Target, the DUF4325 domain-containing protein from Photobacterium galatheae: MICFNEPIEITKKFNGLSTREGGAEARKYLLNCLNTENNIIIDLGNINLSPSFADECIGRLVEAIGLDQFRARVKLVNVSVSSRTLLKLVIYQRAKLTS

Starting nanobody, numbered sequentially along the chain: QVQLVESGGGLVQAGGSLRLSCAASGRTEDIFYMGWFRQAPGKERDIVAAINVLVDLIYYADSVKGRFTISRDNAKNTVYLQMNSLKPEDTAVYYCNAEEYRSSIKKVYTSWGQGTQVTVSS

Folding the sequences together gives this model.
């Protein structure tokens, strides 16, 4: 697995963008990148994410590494207007579970 | 291209407060990240605080948590750093930074201000 300093185009890399399984697959990829890179940039493709995908991919990533590490190491780009509200919600809900 | 202008630095006694401002101008529509970094003499430039403006996610370095607050105003593209309970070790040149994402070419661009000196005397 090769992780670069380039933005990770998550919506082009994975086909299951509306499912929990697809979100979990994407999360595992991101976690592997975080094992080899100090920082990653996630390009969310300016599409409307489903709640299932957003929670499994990003929400559970926050749960896995904690909010402090997420804030320090993960940048989100190309986030559609509707997905901004959804991502705020899943990030902070999962952050409560880890603090 | 984005231009950043910092203001608000100066000399202050330990325990005092300062408020830094950073106004972004130019092509600001692709900015996703704005923040403050500082550089003391002989040291590398270190992050102080930052905000991902797309999701309002804020980061603080451990050394400033509880003392510094980053915010942005209603006009957007301007960020502030409220610095309270200042210590001599906060003495540094403070730089504003902004990052843009150009999705068509998948490139991140970083812009820096010229810096503003903050000096905290004991």

All structures and binding effects here come from computation rather than measurement.

## Design 1

Variant Asn52Phe + Leu54Arg + Ile58Gln gives a large loss in predicted affinity against the starting nanobody, which stays the current lead. Originally, CDR2 Asn52 hydrogen-bonds to the target's Leu76 backbone, Leu54 packs against target Val77, Val79 and Arg84, and the Ile58 backbone bonds to target Arg71. The variant has no reliable pose. Phenylalanine cannot supply asparagine's hydrogen bond, and Arg54 could repel Arg84, but the causes cannot be separated.

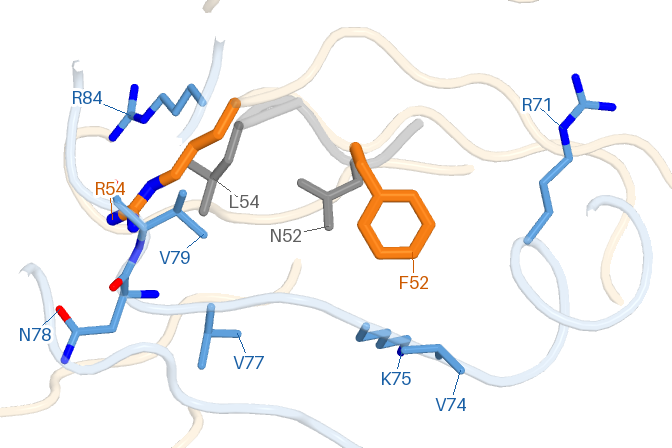
Leu54Arg and Asn52Phe laid onto the earlier pose, with old side chains gray, new ones orange and target residues, including Val74, Val77 and Arg84, blue. In every panel, a dashed line is a polar contact in that particular model; the text follows the consensus of the predictions, so the two can differ.

## Design 2

For Asn52Gln + Asn97Phe, the prediction is improved binding, and this becomes the current lead. Gln52 keeps the bond to the target's Leu76 backbone, adds one to the Val74 backbone and rests against Lys75. CDR3 position 97 has no persistent contact before or after. The longer amide's reach along this target strand is the likelier explanation, though neither edit is tried alone.

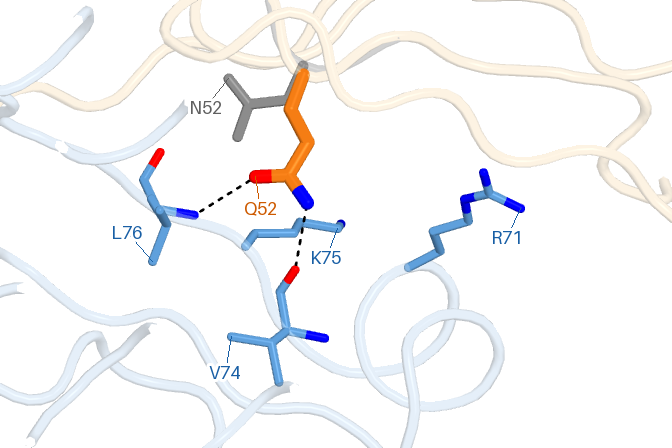
Asn52Gln beside target Val74, Lys75 and Leu76.

## Design 3

Should the binder carry Leu54Pro, its predicted affinity falls sharply. Proline still touches target Val79 and Arg84, and its backbone bonds to Arg84, but it gives up Val77. Binder Val55 and Asp56 also lose their packing on target Leu76 and Lys88, respectively. The rigid ring probably reshapes CDR2, and Leu54 stays.

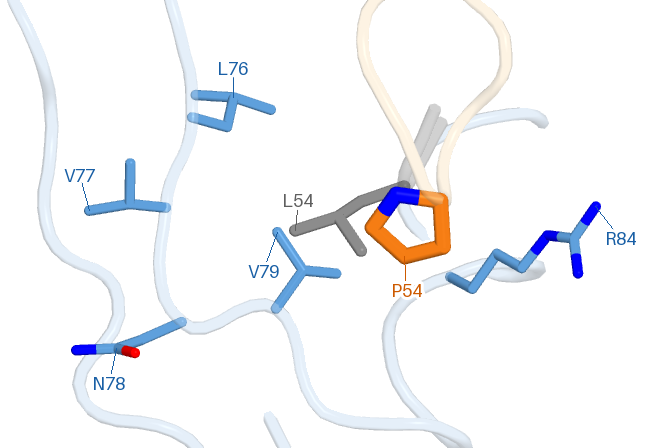
Leu54Pro with target Val77, Val79 and Arg84.

## Design 4

Introduced into the current lead, Ile58Lys produces essentially no change in predicted binding and is not kept. The bond to target Arg71 survives, as it uses the binder's backbone. Binder Asp56 loses its packing and salt bridge with target Lys88, and Leu54 leaves target Arg84, so these contacts appear dispensable here.

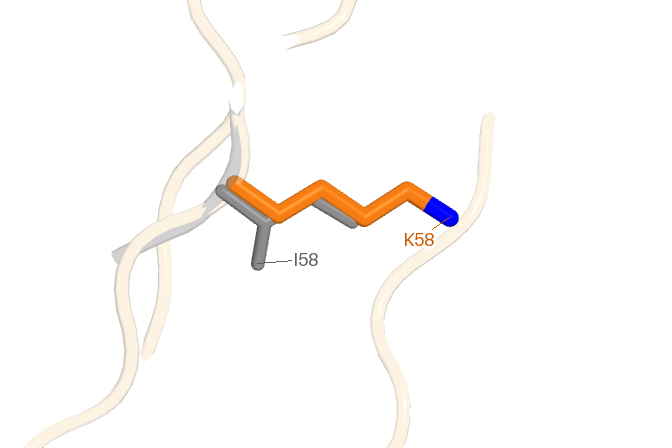
Ile58Lys, with no target residue close enough to be drawn.

## Design 5

Introducing Tyr101His greatly lowers predicted binding, and the current lead stands. In CDR3, Tyr101 lies against target Pro7, Asp43, Val77 and Asn78 and hydrogen-bonds to Asp43. With histidine, no dependable pose emerges. The smaller, more polar ring probably cannot cover this partly hydrophobic patch.

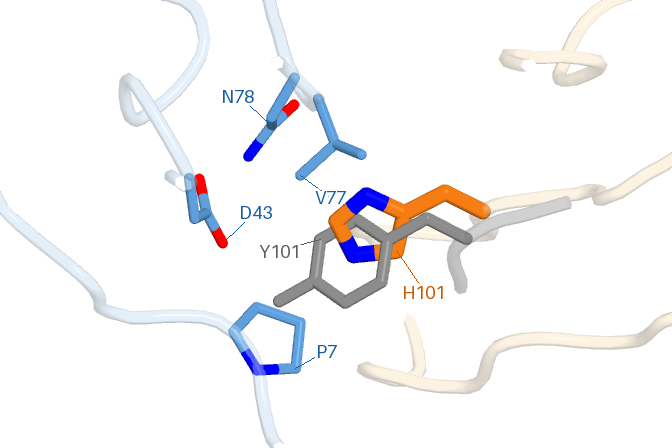
Tyr101His laid onto the earlier pose, near target Pro7, Asp43, Val77 and Asn78.

## Design 6

Variant Gln52Asn + Ser103Thr + Lys107Arg shows a steep predicted loss and is dropped. Asn52 retains only the bond to the target's Leu76 backbone, giving up Val74 and Lys75. In CDR3, Thr103 hydrogen-bonds to target Asn78, which serine only grazed, while position 107 stays without steady contact. The shortened amide is the main suspect, consistent with Design 2.

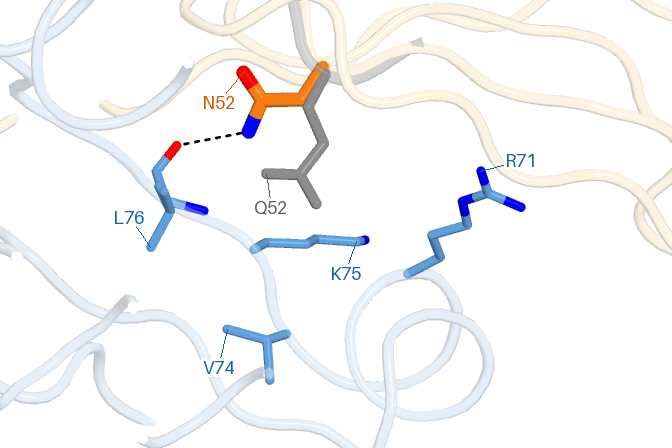
Gln52Asn beside target Val74, Lys75 and Leu76.

## Design 7

With Val55Ile, the computed call is stronger binding, making this the current lead. Both side chains pack against target Leu76, while binder Leu54 loses its packing on target Arg84 and Tyr101 its packing on target Asp43. The contacts do not explain the gain. Isoleucine may fill the space better while keeping valine's branching next to the backbone.

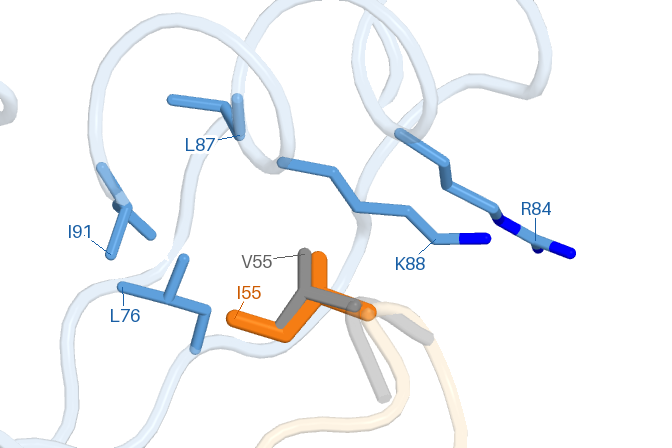
Val55Ile among target Leu76, Arg84, Leu87, Lys88 and Ile91.

## Design 8

Should the binder carry Leu54Ala + Tyr59Ala + Tyr101Arg, its expected affinity drops far below the current lead's, and no trustworthy pose remains. In the lead, Leu54 covers target Val77 and Val79, CDR2 Tyr59 covers target Arg71 and Ala72, and Tyr101 covers target Pro7, Val77 and Asn78. The alanines remove packing surface and arginine puts charge on a largely nonpolar patch, so any could contribute. None is kept.

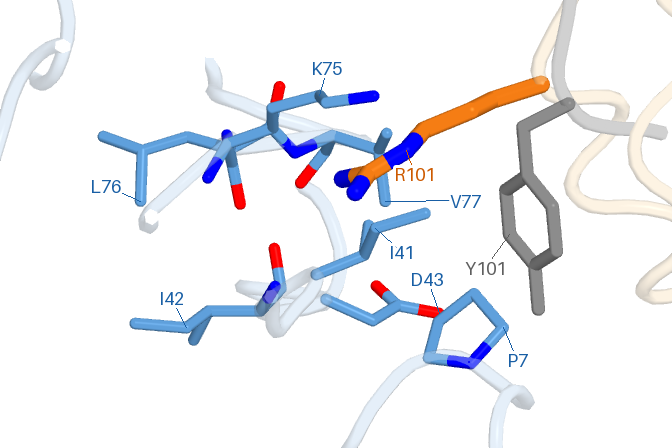
Tyr101Arg laid onto the earlier pose, near target Pro7, Asp43 and Val77.

## Design 9

Introduced into the current lead, Tyr33Ala + Gln52Asn + Lys107Arg produces a large predicted loss and is discarded. CDR1 Tyr33 and Gln52 both packed against target Lys75; neither replacement does, and the bond to the target's Val74 backbone disappears. Position 107 remains uninvolved. Binder Leu54 and Ile55 trade target Val77 and Leu76 for Arg84, and framework Lys65 gains a salt bridge to target Asp68. A loosened hold on the strand plausibly outweighs these additions.

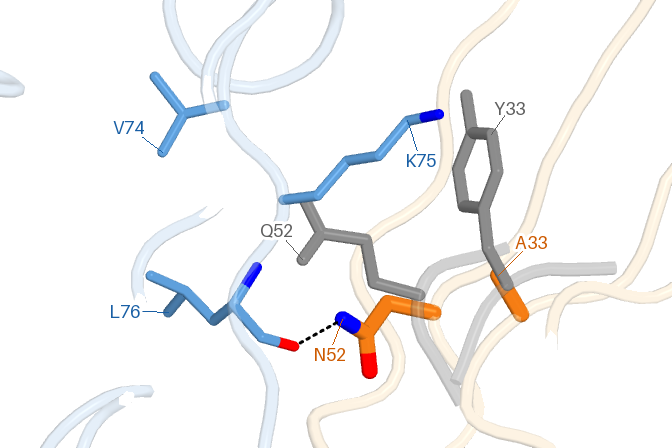
Gln52Asn and Tyr33Ala beside target Val74, Lys75 and Leu76.

## Design 10

Introducing Gln52Asp + Ser104Asp + Val108Ile lowers modelled binding substantially, so the current lead stays. Asp52 only brushes target Leu76: it is shorter than glutamine and cannot donate hydrogen bonds to backbone carbonyls, a likely cause of the loss. In CDR3, position 104 still has no stable contact, and Ile108 adds target Ile41 to valine's contact with Pro7. Binder Leu54 again leaves target Val77 for Arg84.

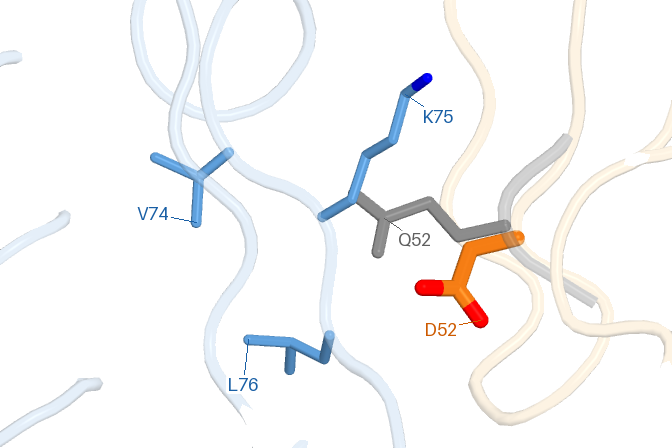
Gln52Asp beside target Val74, Lys75 and Leu76.

## Design 11

Variant Tyr33Met + Ile55Leu gives a predicted loss in affinity and is set aside. Met33 still packs against target Lys75. Leu55 keeps target Leu76 and extends to the helix bearing Arg84, Leu87 and Lys88. Its binder neighbors shift: Leu54 leaves target Val77, Asp56 stops packing on target Lys88, and Leu57 trades target Arg71 for Ile91. Leucine's different branching may displace CDR2, though losing the Tyr33 ring could also matter.

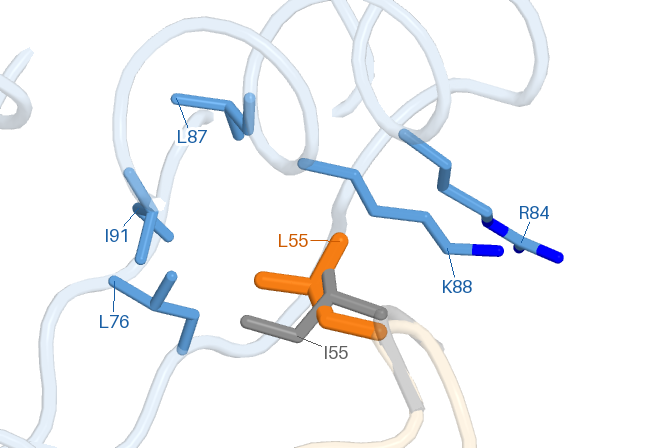
Ile55Leu among target Leu76, Arg84, Leu87 and Lys88.

## Design 12

For Phe32Leu + Ile58Val + Glu99Arg, the prediction is much weaker binding with no credible pose, leaving the current lead in place. Beforehand, CDR1 Phe32 packs against target Lys75 and Val77, Ile58 hardly touches target Arg71, and CDR3 Glu99 forms a salt bridge with target Lys75. Arginine could turn that attraction into repulsion, and leucine offers less surface than the ring; neither effect is isolated.

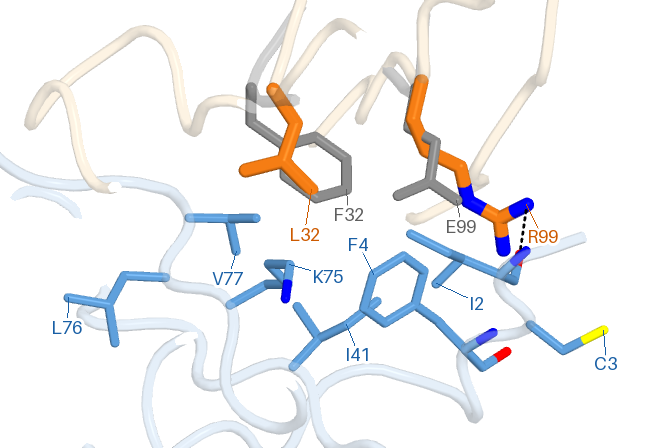
Phe32Leu and Glu99Arg near target Phe4, Ile41, Lys75 and Val77.

## Design 13

Should the binder carry Leu57Ile + Tyr101Gly + Lys106Arg, predicted affinity falls steeply and the pose becomes uncertain, so all are dropped. In the current lead, CDR2 Leu57 rests on target Phe70 and Arg71, and CDR3 Lys106 pairs with target Glu9, close to the target's like-charged Lys12. Those edits are conservative, whereas glycine removes the whole ring covering target Pro7 and Val77. Design 5 makes that the likeliest cause.

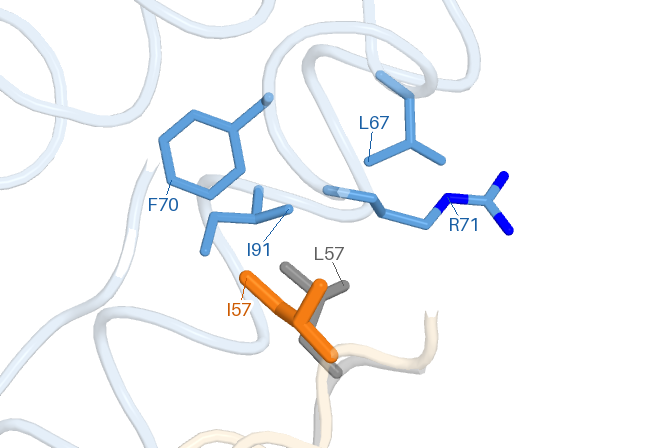
Leu57Ile laid onto the earlier pose, near target Leu67, Phe70, Arg71 and Ile91.

## Design 14

Introduced into the current lead, Val108Trp produces a large loss in computed binding and is not kept. Valine sits against target Pro7, while tryptophan yields no convincing pose. Isoleucine could still be placed here in Design 10, so the indole is probably too bulky.

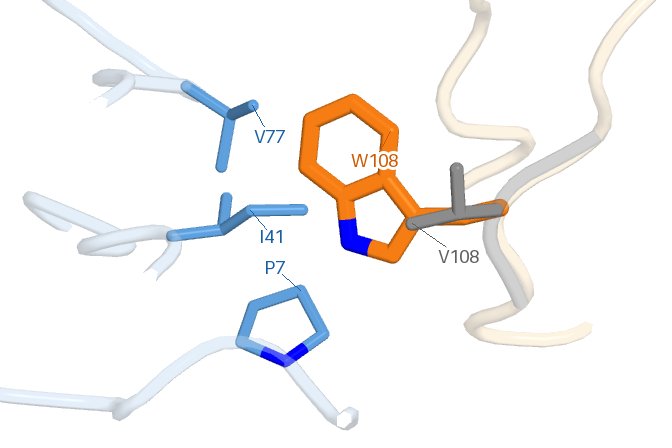
Val108Trp laid onto the earlier pose, near target Pro7, Ile41 and Val77.

## Design 15

Introducing Ile58Thr + Glu99Gln + Thr110Val raises predicted binding, giving a new current lead. Thr58 hydrogen-bonds to target Arg71 through both backbone and side chain, where isoleucine made only marginal contact. Gln99 gives up the salt bridge to target Lys75, instead packing against Ile2 and bonding to the Cys3 backbone. CDR3 Val110 meets target Phe4, where threonine had no lasting contact.

Binder Phe37 and Phe97 now also pack against target Ile2, and Tyr33 bonds to the target's Met1 backbone, although Tyr101 leaves target Asn78. A less polar binder surface seems to accommodate the target's hydrophobic N-terminus, but no single edit can take the credit.

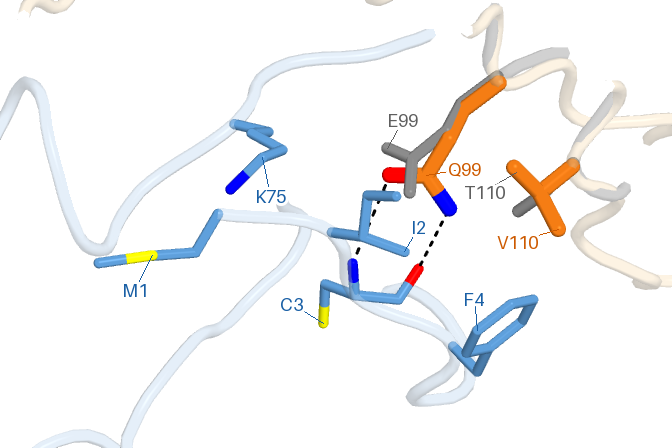
Glu99Gln and Thr110Val with target Ile2, Cys3, Phe4 and Lys75.

## Design 16

Variant Phe97Asp + Tyr101Asp shows a large predicted loss, has no reliable pose and is discarded. Phe97 covered target Ile2, and Tyr101 covered target Pro7 and Val77. Small charged side chains suit neither surface, and Asp101 may also repel target Asp43.

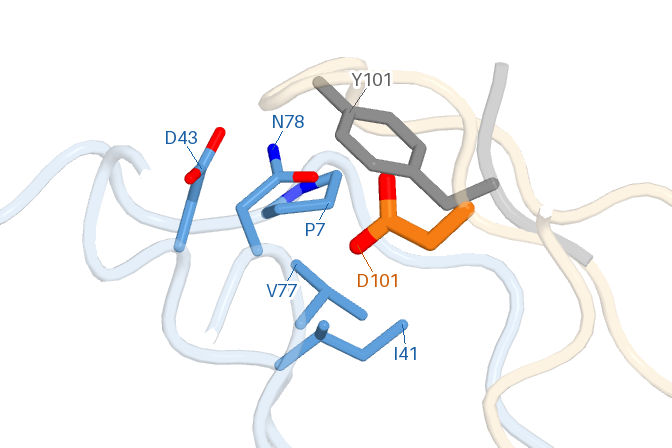
Tyr101Asp laid onto the earlier pose, near target Pro7, Asp43 and Val77.

## Design 17

With Ile55Glu, the computed call is far weaker binding, and the current lead stands. Glutamate still touches target Leu76, but forms no salt bridge with the target's nearby Arg84 or Lys88. Binder Gln52 loses its bond to the Leu76 backbone, Leu54 leaves target Val77, and Thr58 loses its side-chain bond to target Arg71. Tyr101 regains target Asp43 and Asn78 without compensating. An unpaired charge against leucine probably unsettles CDR2.

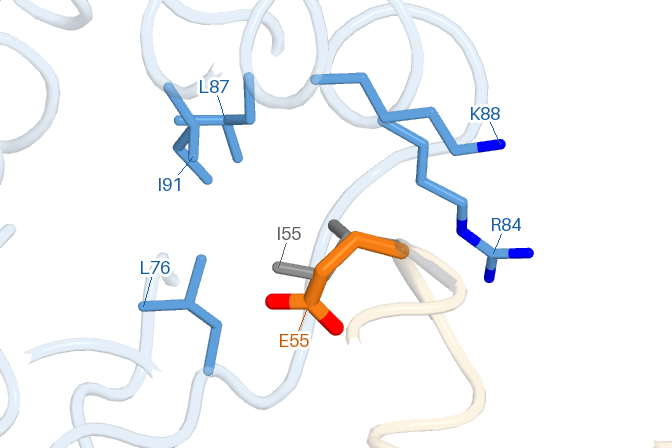
Ile55Glu among target Leu76, Arg84, Leu87 and Lys88.

## Final sequence

The best overall is Design 15: QVQLVESGGGLVQAGGSLRLSCAASGRTEDIFYMGWFRQAPGKERDIVAAIQVLIDLTYYADSVKGRFTISRDNAKNTVYLQMNSLKPEDTAVYYCFAQEYRSSIKKVYVSWGQGTQVTVSS

It carries Asn52Gln + Val55Ile + Ile58Thr + Asn97Phe + Glu99Gln + Thr110Val. Its predicted binding is far better than the starting nanobody's, and its interface is modelled with confidence.

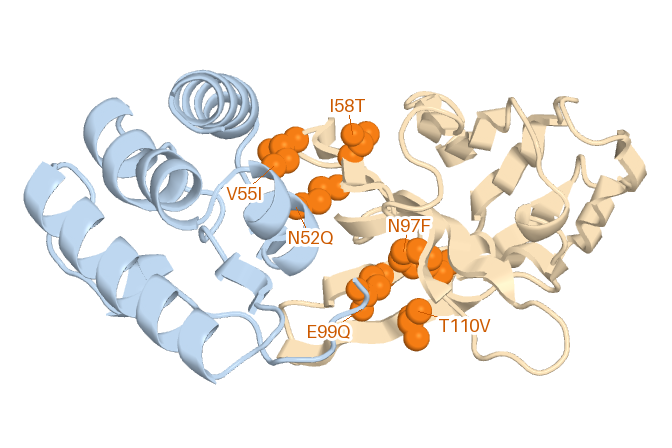
The final complex, with the target pale blue, the binder pale orange and side chains that differ from the start as orange spheres.

## What this target wants

Along the target strand from Val74 to Val77, the predictions favor a long neutral amide, Gln52, for backbone hydrogen bonds, with hydrophobic Leu54 and Ile55 beside it. Isoleucine's advantage over valine is isolated by a single edit. Binder Phe32 and Tyr33 cover target Lys75, while Leu57, Tyr59 and the small, polar Thr58 engage target Arg71; these are supported only by contacts and combined edits.

In CDR3, the predictions favor the large ring of Tyr101 over target Pro7 and Val77, and a compact aliphatic residue at 108. Hydrophobic Phe97 and Val110, with neutral Gln99, appear to suit the target's N-terminal Ile2, Cys3 and Phe4, and the salt bridge to Lys75 is dispensable.

In the binder, the predictions argue against shortening Gln52, proline at 54, negative charge at 55, tryptophan at 108, and smaller or charged replacements for Tyr101.